# Substitutions in a minibinder against a ribonuclease P protein

A lone histidine stands out among the leucines, lysines and arginines of this site on the ribonuclease P protein component from Limnobacter. It sits on a strand, part of the surface that a 65-residue helical minibinder was modelled against. All structures and binding outcomes here came from computational prediction, and none were measured.

Target sequence: MAKTDRLMLHALFQDTPPQFGILIPKRLAKRAVDRNALKRLIRNACHDTLGNYQGKFLVRLSKPVKAVGHSDRAAWWTELQQLFSDLARRAPSQR

Starting binder: MKKYYEKIKKLFGKKAKKFTSIFKKKLKKIISEEELKEFADVFVEALKEDLDEDDIIDAFKDIFN

This is the structural model for those sequences.
């Protein structure tokens, strides 16, 4: 399990194609538009980075978020890359 | 197998029983015991933090199709 300021990653490394789940609690992101925007960002980052690993992964929002606008995208992307940065060390990654 | 259910039951008593029942009905068909082990912390957090049960189920459906 990895974490950043606002996110947590639960990883199960196994011999399967990568599959991703996203958990954004309504208490932490109350507006549906913000939850959907964050899901899109997370989904894109998962495909970009976690697609290189085999297993099942869940990304979870762990702190409150007021709004997710266009100007927030770069910061979220950077945080997602930080969240994924430990995977190379943690993955068995061999066959 | 039931090792992670017992851990959840010890921590949460009656609430764990209800959550475990919903889990068995909806998630056991699509999640293995190994997969449950890795994601057990999510269920513990759900009981502690009163996370939305539907959001948890939806997230696991995305993982396991």
């Amino acid at each position: 399990m990895a974490k950043t300021d606002r996110l947590m990653l639960h990883a199960l490394f196994q011999d399967t194609p990568p599959q991703f789940g996203i958990l954004i609690p309504k208490r932490l992101a109350k507006r549906a538009v913000d939850r959907n925007a964050l899901k899109r960002l997370i989904r894109n980052a998962c495909h970009d980075t976690l697609g290189n690993y085999q297993g099942k992964f869940l990304v979870r929002l762990s702190k409150p978020v007021k709004a997710v606008g266009h100007s927030d995208r770069a910061a979220w992307w950077t945080e997602l890359q930080q969240l994924f940065s430990d995977l190379a060390r943690r993955a068995p990654s061999q066959r | 197998m039931k090792k992670y259910y017992e851990k959840i039951k010890k921590l949460f008593g009656k609430k764990a029983k209800k959550f475990t029942s919903i889990f068995k009905k909806k998630l056991k068909k699509i999640i293995s015991e190994e997969e449950l082990k890795e994601f057990a912390d999510v269920f513990v957090e759900a009981l502690k933090e009163d996370l939305d049960e539907d959001d948890i189920i939806d997230a696991f459906k995305d993982i396991f199709n």

At the start, the binder's third helix lay against the target's His10, Leu12, Leu58 and Arg60. The following loop reached the target's Pro25 and Lys26, and the fourth helix covered its Gly21, Leu23 and Lys56. Each mutant was made from the best design so far, and substitutions always refer to the binder.

## 1. E45H and D50W

The binder bearing E45H and D50W was predicted to engage the target less tightly than the starting design. Its Glu45, in helix 3, had rested against the target's Arg60, while Asp50 in the loop had no lasting partner. The mutant could not be placed reliably, so any cost of removing acids near this basic surface remained conjecture. Both substitutions were dropped.

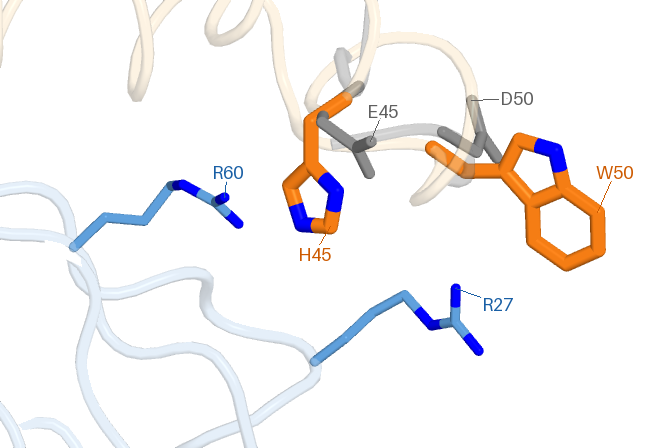
E45H and D50W near the target's Arg27 and Arg60, with old side chains gray, new ones orange and target residues blue. Dashes in these pictures mark polar contacts in a single prediction; the text goes by what most predictions agree on, which may be fewer bonds.

## 2. E45I and F60Y

For predicted binding, E45I with F60Y was detrimental, and the starting design stayed. Again the binding position was uncertain. Isoleucine removed the charge beside the target's Arg60, and tyrosine added a hydroxyl to a helix 4 ring that had touched the target's nonpolar Leu58. Either could have been responsible.

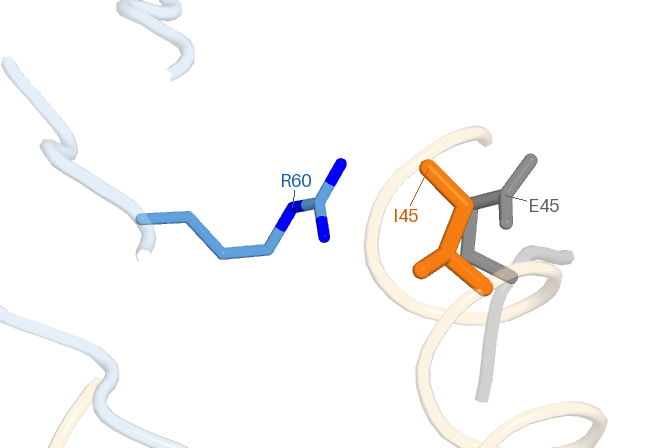
E45I beside the target's Arg60.

## 3. E34D and F64L

The E34D/F64L mutant's engagement with the target likely faded, so it was set aside. The binder's Glu34 had no regular contact, but Phe64, near the end of helix 4, had leaned on the target's Lys56. A ring may cover lysine's hydrocarbon stem better than leucine does, although no dependable complex emerged to check this.

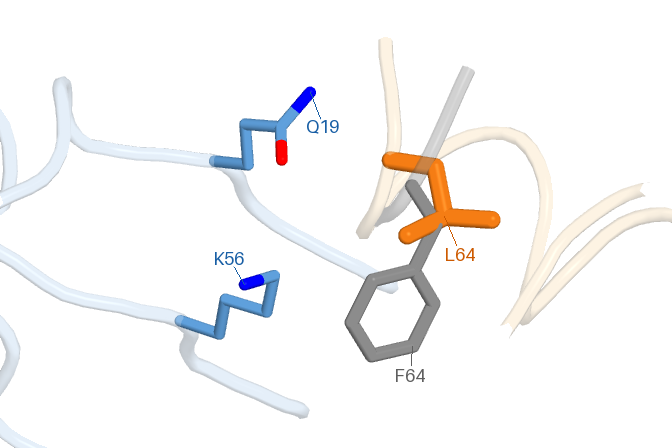
F64L with the target's Gln19 and Lys56.

## 4. T20A and L51A

Given T20A and L51A, the model expected improved binding, and this became the best design so far. Binder position 20, in helix 2, stayed clear of the interface, while Ala51 touched the target's Pro25 as leucine had. Elsewhere, the binder's Val42 gained the target's Leu58, and its Phe43 gained Leu23. A smaller loop residue may have let helix 3 settle differently, though the substitutions were not separated.

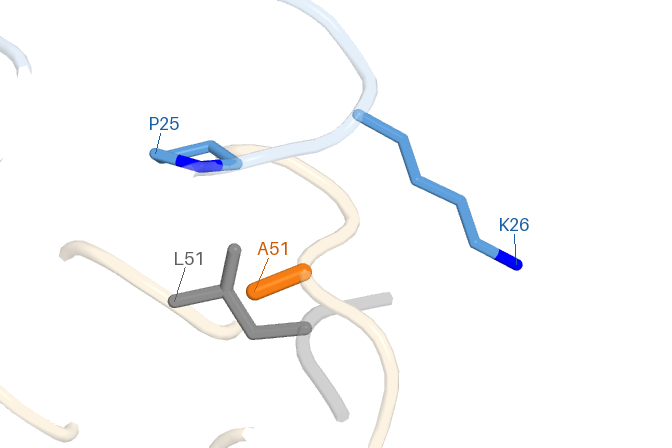
L51A by the target's Pro25 and Lys26, with the old binder laid onto the new pose.

## 5. V42I and D52G

With V42I and D52G, predicted binding came out weaker than for the best design so far, and neither was kept. Ile42 met the same target residues as valine, His10 and Leu58, but the binder's Phe39 lost His10 and its Phe43 lost Leu23, suggesting crowding under helix 3. Glycine also gave up the loop's contact with the target's Lys26.

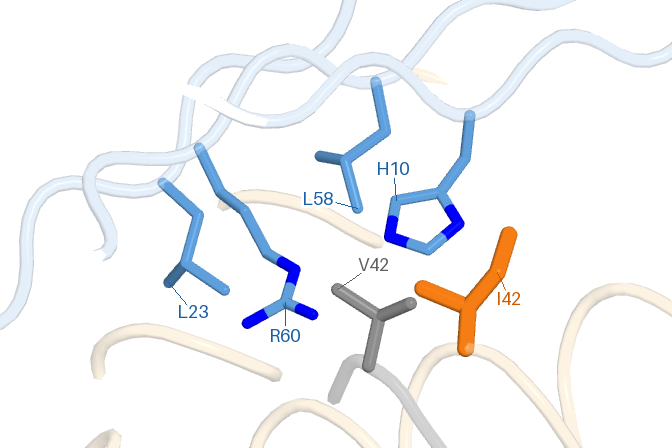
V42I among the target's His10, Leu23, Leu58 and Arg60.

## 6. F39M and D62E

Edited by F39M and D62E, the binder was expected to bind less strongly, and the pair was discarded. Its Phe39, in helix 3, had spanned the target's His10, Leu12, Lys56 and Leu58, whereas methionine held only Leu12. Glu62, like aspartate, merely grazed the target strand around Phe20. Losing the broad, flat ring seemed the likelier cause.

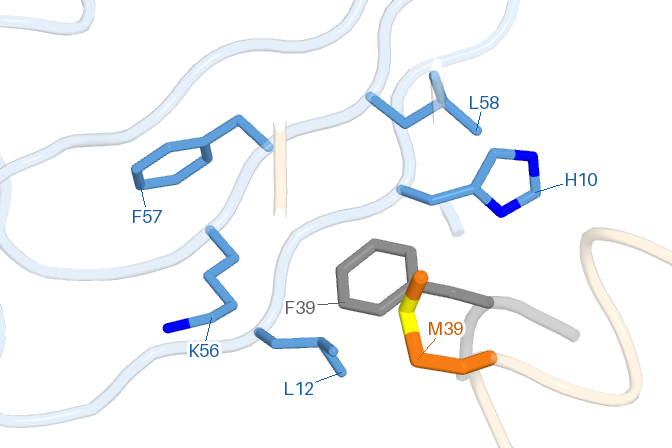
F39M with the target's His10, Leu12, Lys56, Phe57 and Leu58.

## 7. E49D and I56L

The binder carrying E49D and I56L was modelled as engaging the target more tightly, and both substitutions were carried forward. At the end of helix 3, Asp49 kept glutamate's salt bridge to the target's Arg27, packed against that residue and added a hydrogen bond between their backbones. The shorter acid plausibly drew the chains together. In helix 4, Leu56 only brushed the target's Leu23, as isoleucine had.

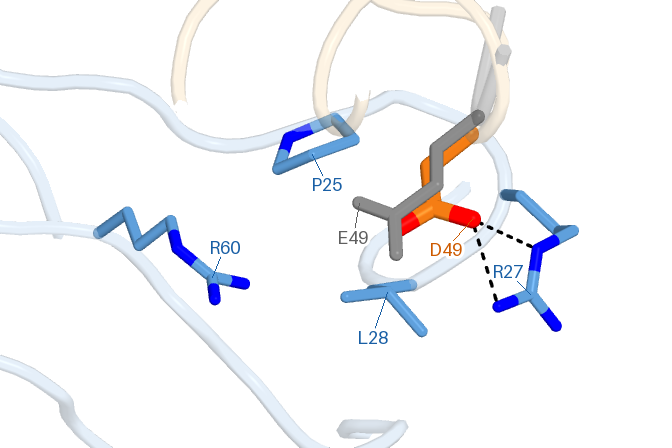
E49D with the target's Pro25, Arg27, Leu28 and Arg60.

## 8. E35R and A51E

E35R with A51E was detrimental to computed binding and went no further. The binder's Glu35, in helix 3, had hydrogen-bonded to the target's Gln14 and formed a salt bridge with its Lys56. Arginine reversed that charge and retained only the packing on Leu12. Glu51 still touched the target's Pro25, but nearby Asp49 lost its backbone bond to Arg27, so either substitution may have hurt.

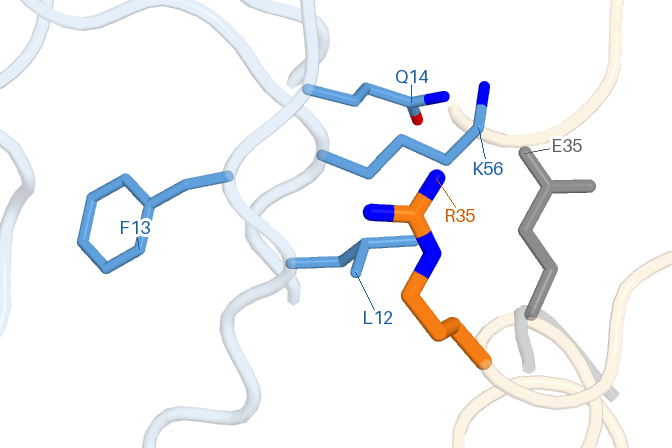
E35R with the target's Leu12, Phe13, Gln14 and Lys56.

## 9. E34A and V42I

The E34A/V42I mutant likely lost some of its hold on the target and was not retained. The binder's Glu34 had by then come to touch the target's Leu12, which alanine did not reach. Ile42 again found no new partners, and neighbouring Phe43 lost the target's Leu58. This fitted the idea that position 42 had little spare room, without isolating it.

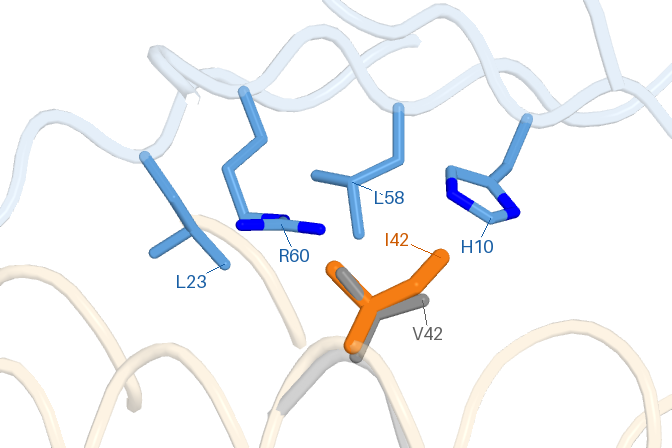
V42I facing the target's His10, Leu23, Leu58 and Arg60.

## 10. E35D, D55E and L56A

Given E35D, D55E and L56A, the model expected greatly diminished binding, and all were rejected. Asp35 kept the polar links to the target's Gln14 and Lys56 but no longer covered Leu12. In helix 4, Glu55 paired with the target's Arg35 instead of Lys39, and Ala56 still skimmed Leu23. These shifts did not explain so large a drop, though alanine may also have weakened the binder's own packing.

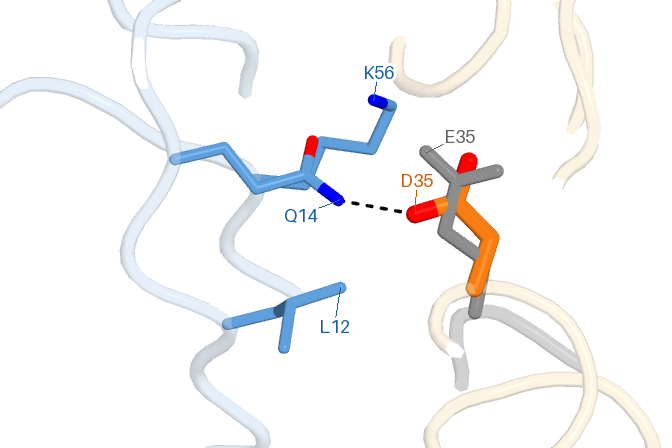
E35D with the target's Leu12, Gln14 and Lys56.

## 11. E35T and L56M

With E35T and L56M, computed binding came out weaker, leaving the best design so far unchanged. The short, neutral Thr35 kept the target's Leu12 but lost Gln14 and Lys56. Met56 settled more fully onto the target's Leu23, which apparently did not compensate. Glutamate's combination of length and negative charge may have suited position 35 better than any replacement tried.

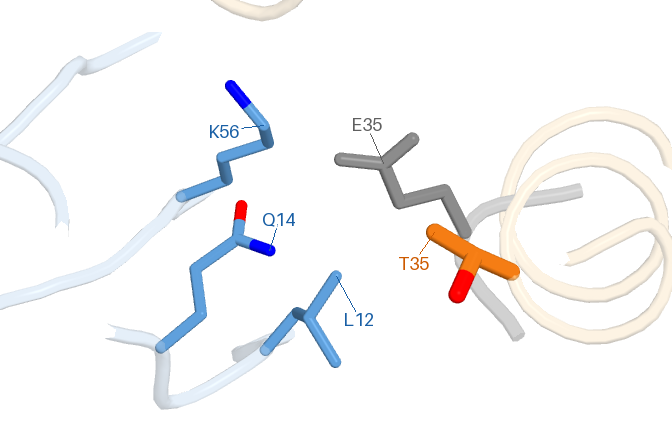
E35T beside the target's Leu12, Gln14 and Lys56.

## 12. I63Y and F64D

After I63Y and F64D, the binder was predicted to bind far less strongly, so neither stayed. Isoleucine had touched the target's Phe20 and bonded through its backbone to Lys56. Tyr63 spread across Gln19, Phe20, Gly21 and Lys56 and hydrogen-bonded to Phe57's backbone. Asp64, however, abandoned the target's Lys56 despite its complementary charge. The bulky tyrosine or the missing phenylalanine ring may have unseated helix 4.

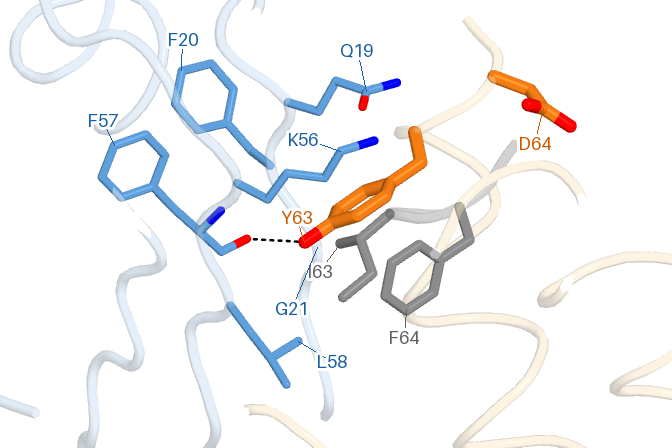
I63Y and F64D with the target's Gln19, Phe20, Gly21, Lys56, Phe57 and Leu58, the old binder laid onto the new pose.

## 13. K9I, V42A and D62N

The binder bearing K9I, V42A and D62N engaged the target more tightly in the prediction and became the best design so far. Position 9, in helix 1, remained off the interface. Ala42 released the target's Leu58 but kept His10, and the binder's Glu38 gained hydrogen bonds with His10 and Ala11, perhaps because helix 3 could sit closer. Asn62, whose amide can donate a hydrogen bond, engaged the backbone of the target's Phe20, which aspartate had only grazed. The credit could not be divided.

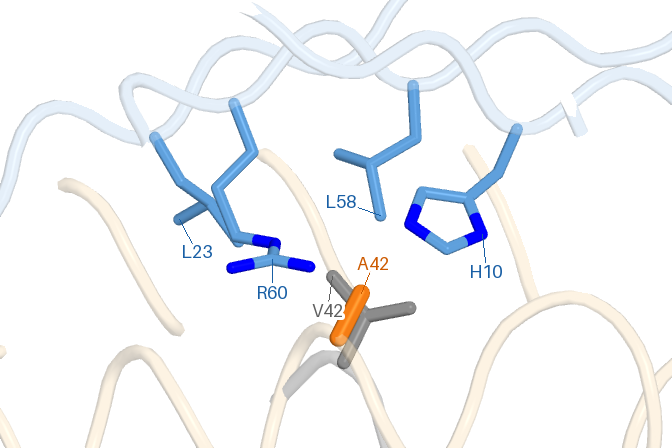
V42A with the target's His10, Leu23, Leu58 and Arg60.

## 14. K48T and D49T

For modelled binding, K48T with D49T was unfavorable, and both were dropped. The binder's Lys48 had scarcely reached the target's Arg27, and Thr48 had no stable partner. Thr49 still touched Arg27 but lost the salt bridge, the backbone hydrogen bond and the contact with Pro25. Removing that acid was the more plausible cause.

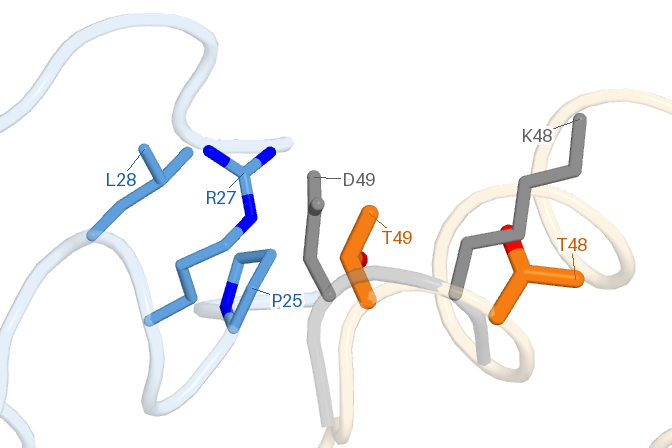
D49T and K48T near the target's Pro25, Arg27 and Leu28.

## 15. E38I and A40G

The E38I/A40G mutant's engagement likely remained about steady, and it was not adopted. Ile38 kept the backbone bond to the target's His10, trading glutamate's hydrogen bond to Ala11 for packing on His10 and Leu12. Binder position 40 had no lasting contact either way. Nonpolar packing may have roughly offset the lost polar interactions.

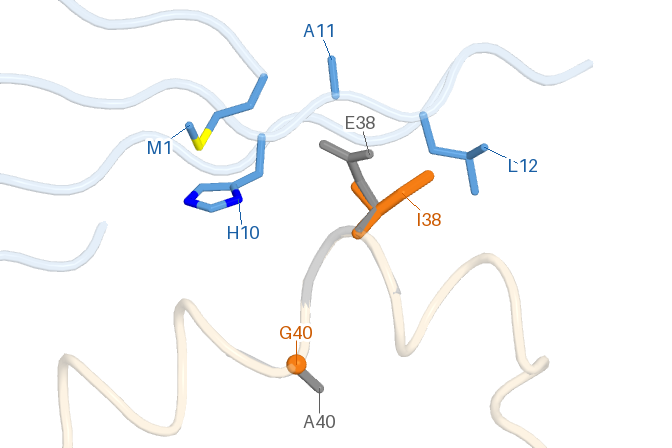
E38I and A40G with the target's Met1, His10, Ala11 and Leu12.

## 16. S21K and L36A

Given S21K and L36A, the model expected improved binding, and both were kept. Neither position, in helices 2 and 3 respectively, consistently touched the target before or after. The binder's Glu38 gained hydrogen bonds to the target's His10 and the Met1 backbone, while its Glu35 lost the bonds to Gln14 and Lys56. Any benefit was presumably indirect, and the contacts did not explain it.

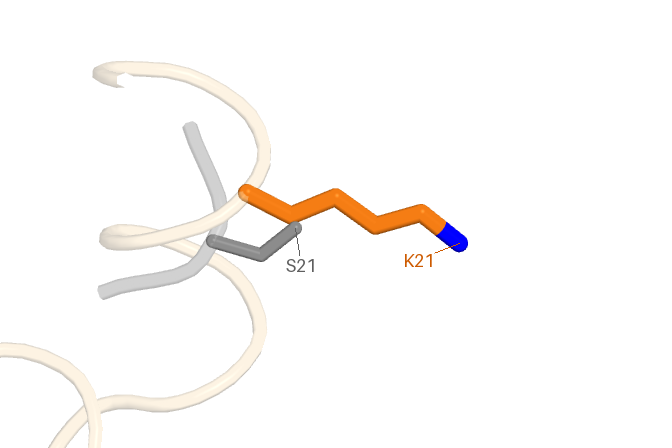
S21K, with no target residue close enough to be drawn.

## What this target wants from a binder

The best design overall was mutant 16, carrying K9I, T20A, S21K, L36A, V42A, E49D, L51A, I56L and D62N. Its modelled interface was confident, and its predicted binding was far better than at the start.

Final binder: MKKYYEKIIKLFGKKAKKFAKIFKKKLKKIISEEEAKEFADAFVEALKDDADEDDLIDAFKNIFN

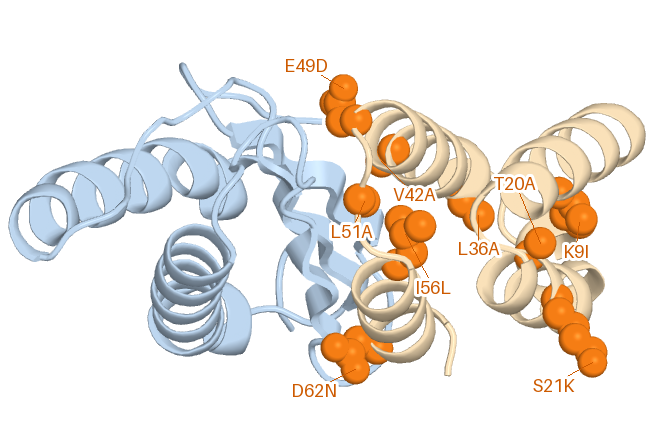
The whole final complex, with the target pale blue, the binder pale orange and side chains that differ from the start as orange spheres.

The predictions favored a nonpolar centre, with the binder's Phe39 spread over the target's His10, Leu12, Lys56 and Leu58. The binder's Phe43, Leu56 and Ala59 covered the target's Leu23, and its Ile63 and Phe64 lay against the target's Lys56. Small residues appeared to suit binder position 42, facing His10, and position 51, facing Pro25.

Around the rim, they favored a short acid at binder position 49 for the target's Arg27, and an amide at 62 for its Phe20 backbone. Asp55 paired with the target's Lys39, while position 38 tolerated glutamate or isoleucine.

They argued against enlarging position 42, removing the rings at 39 or 64, neutralizing 49, and replacing Glu35 or Glu45, although the final design had no salt bridge from either glutamate. Since every mutant combined substitutions, these preferences remained inferences.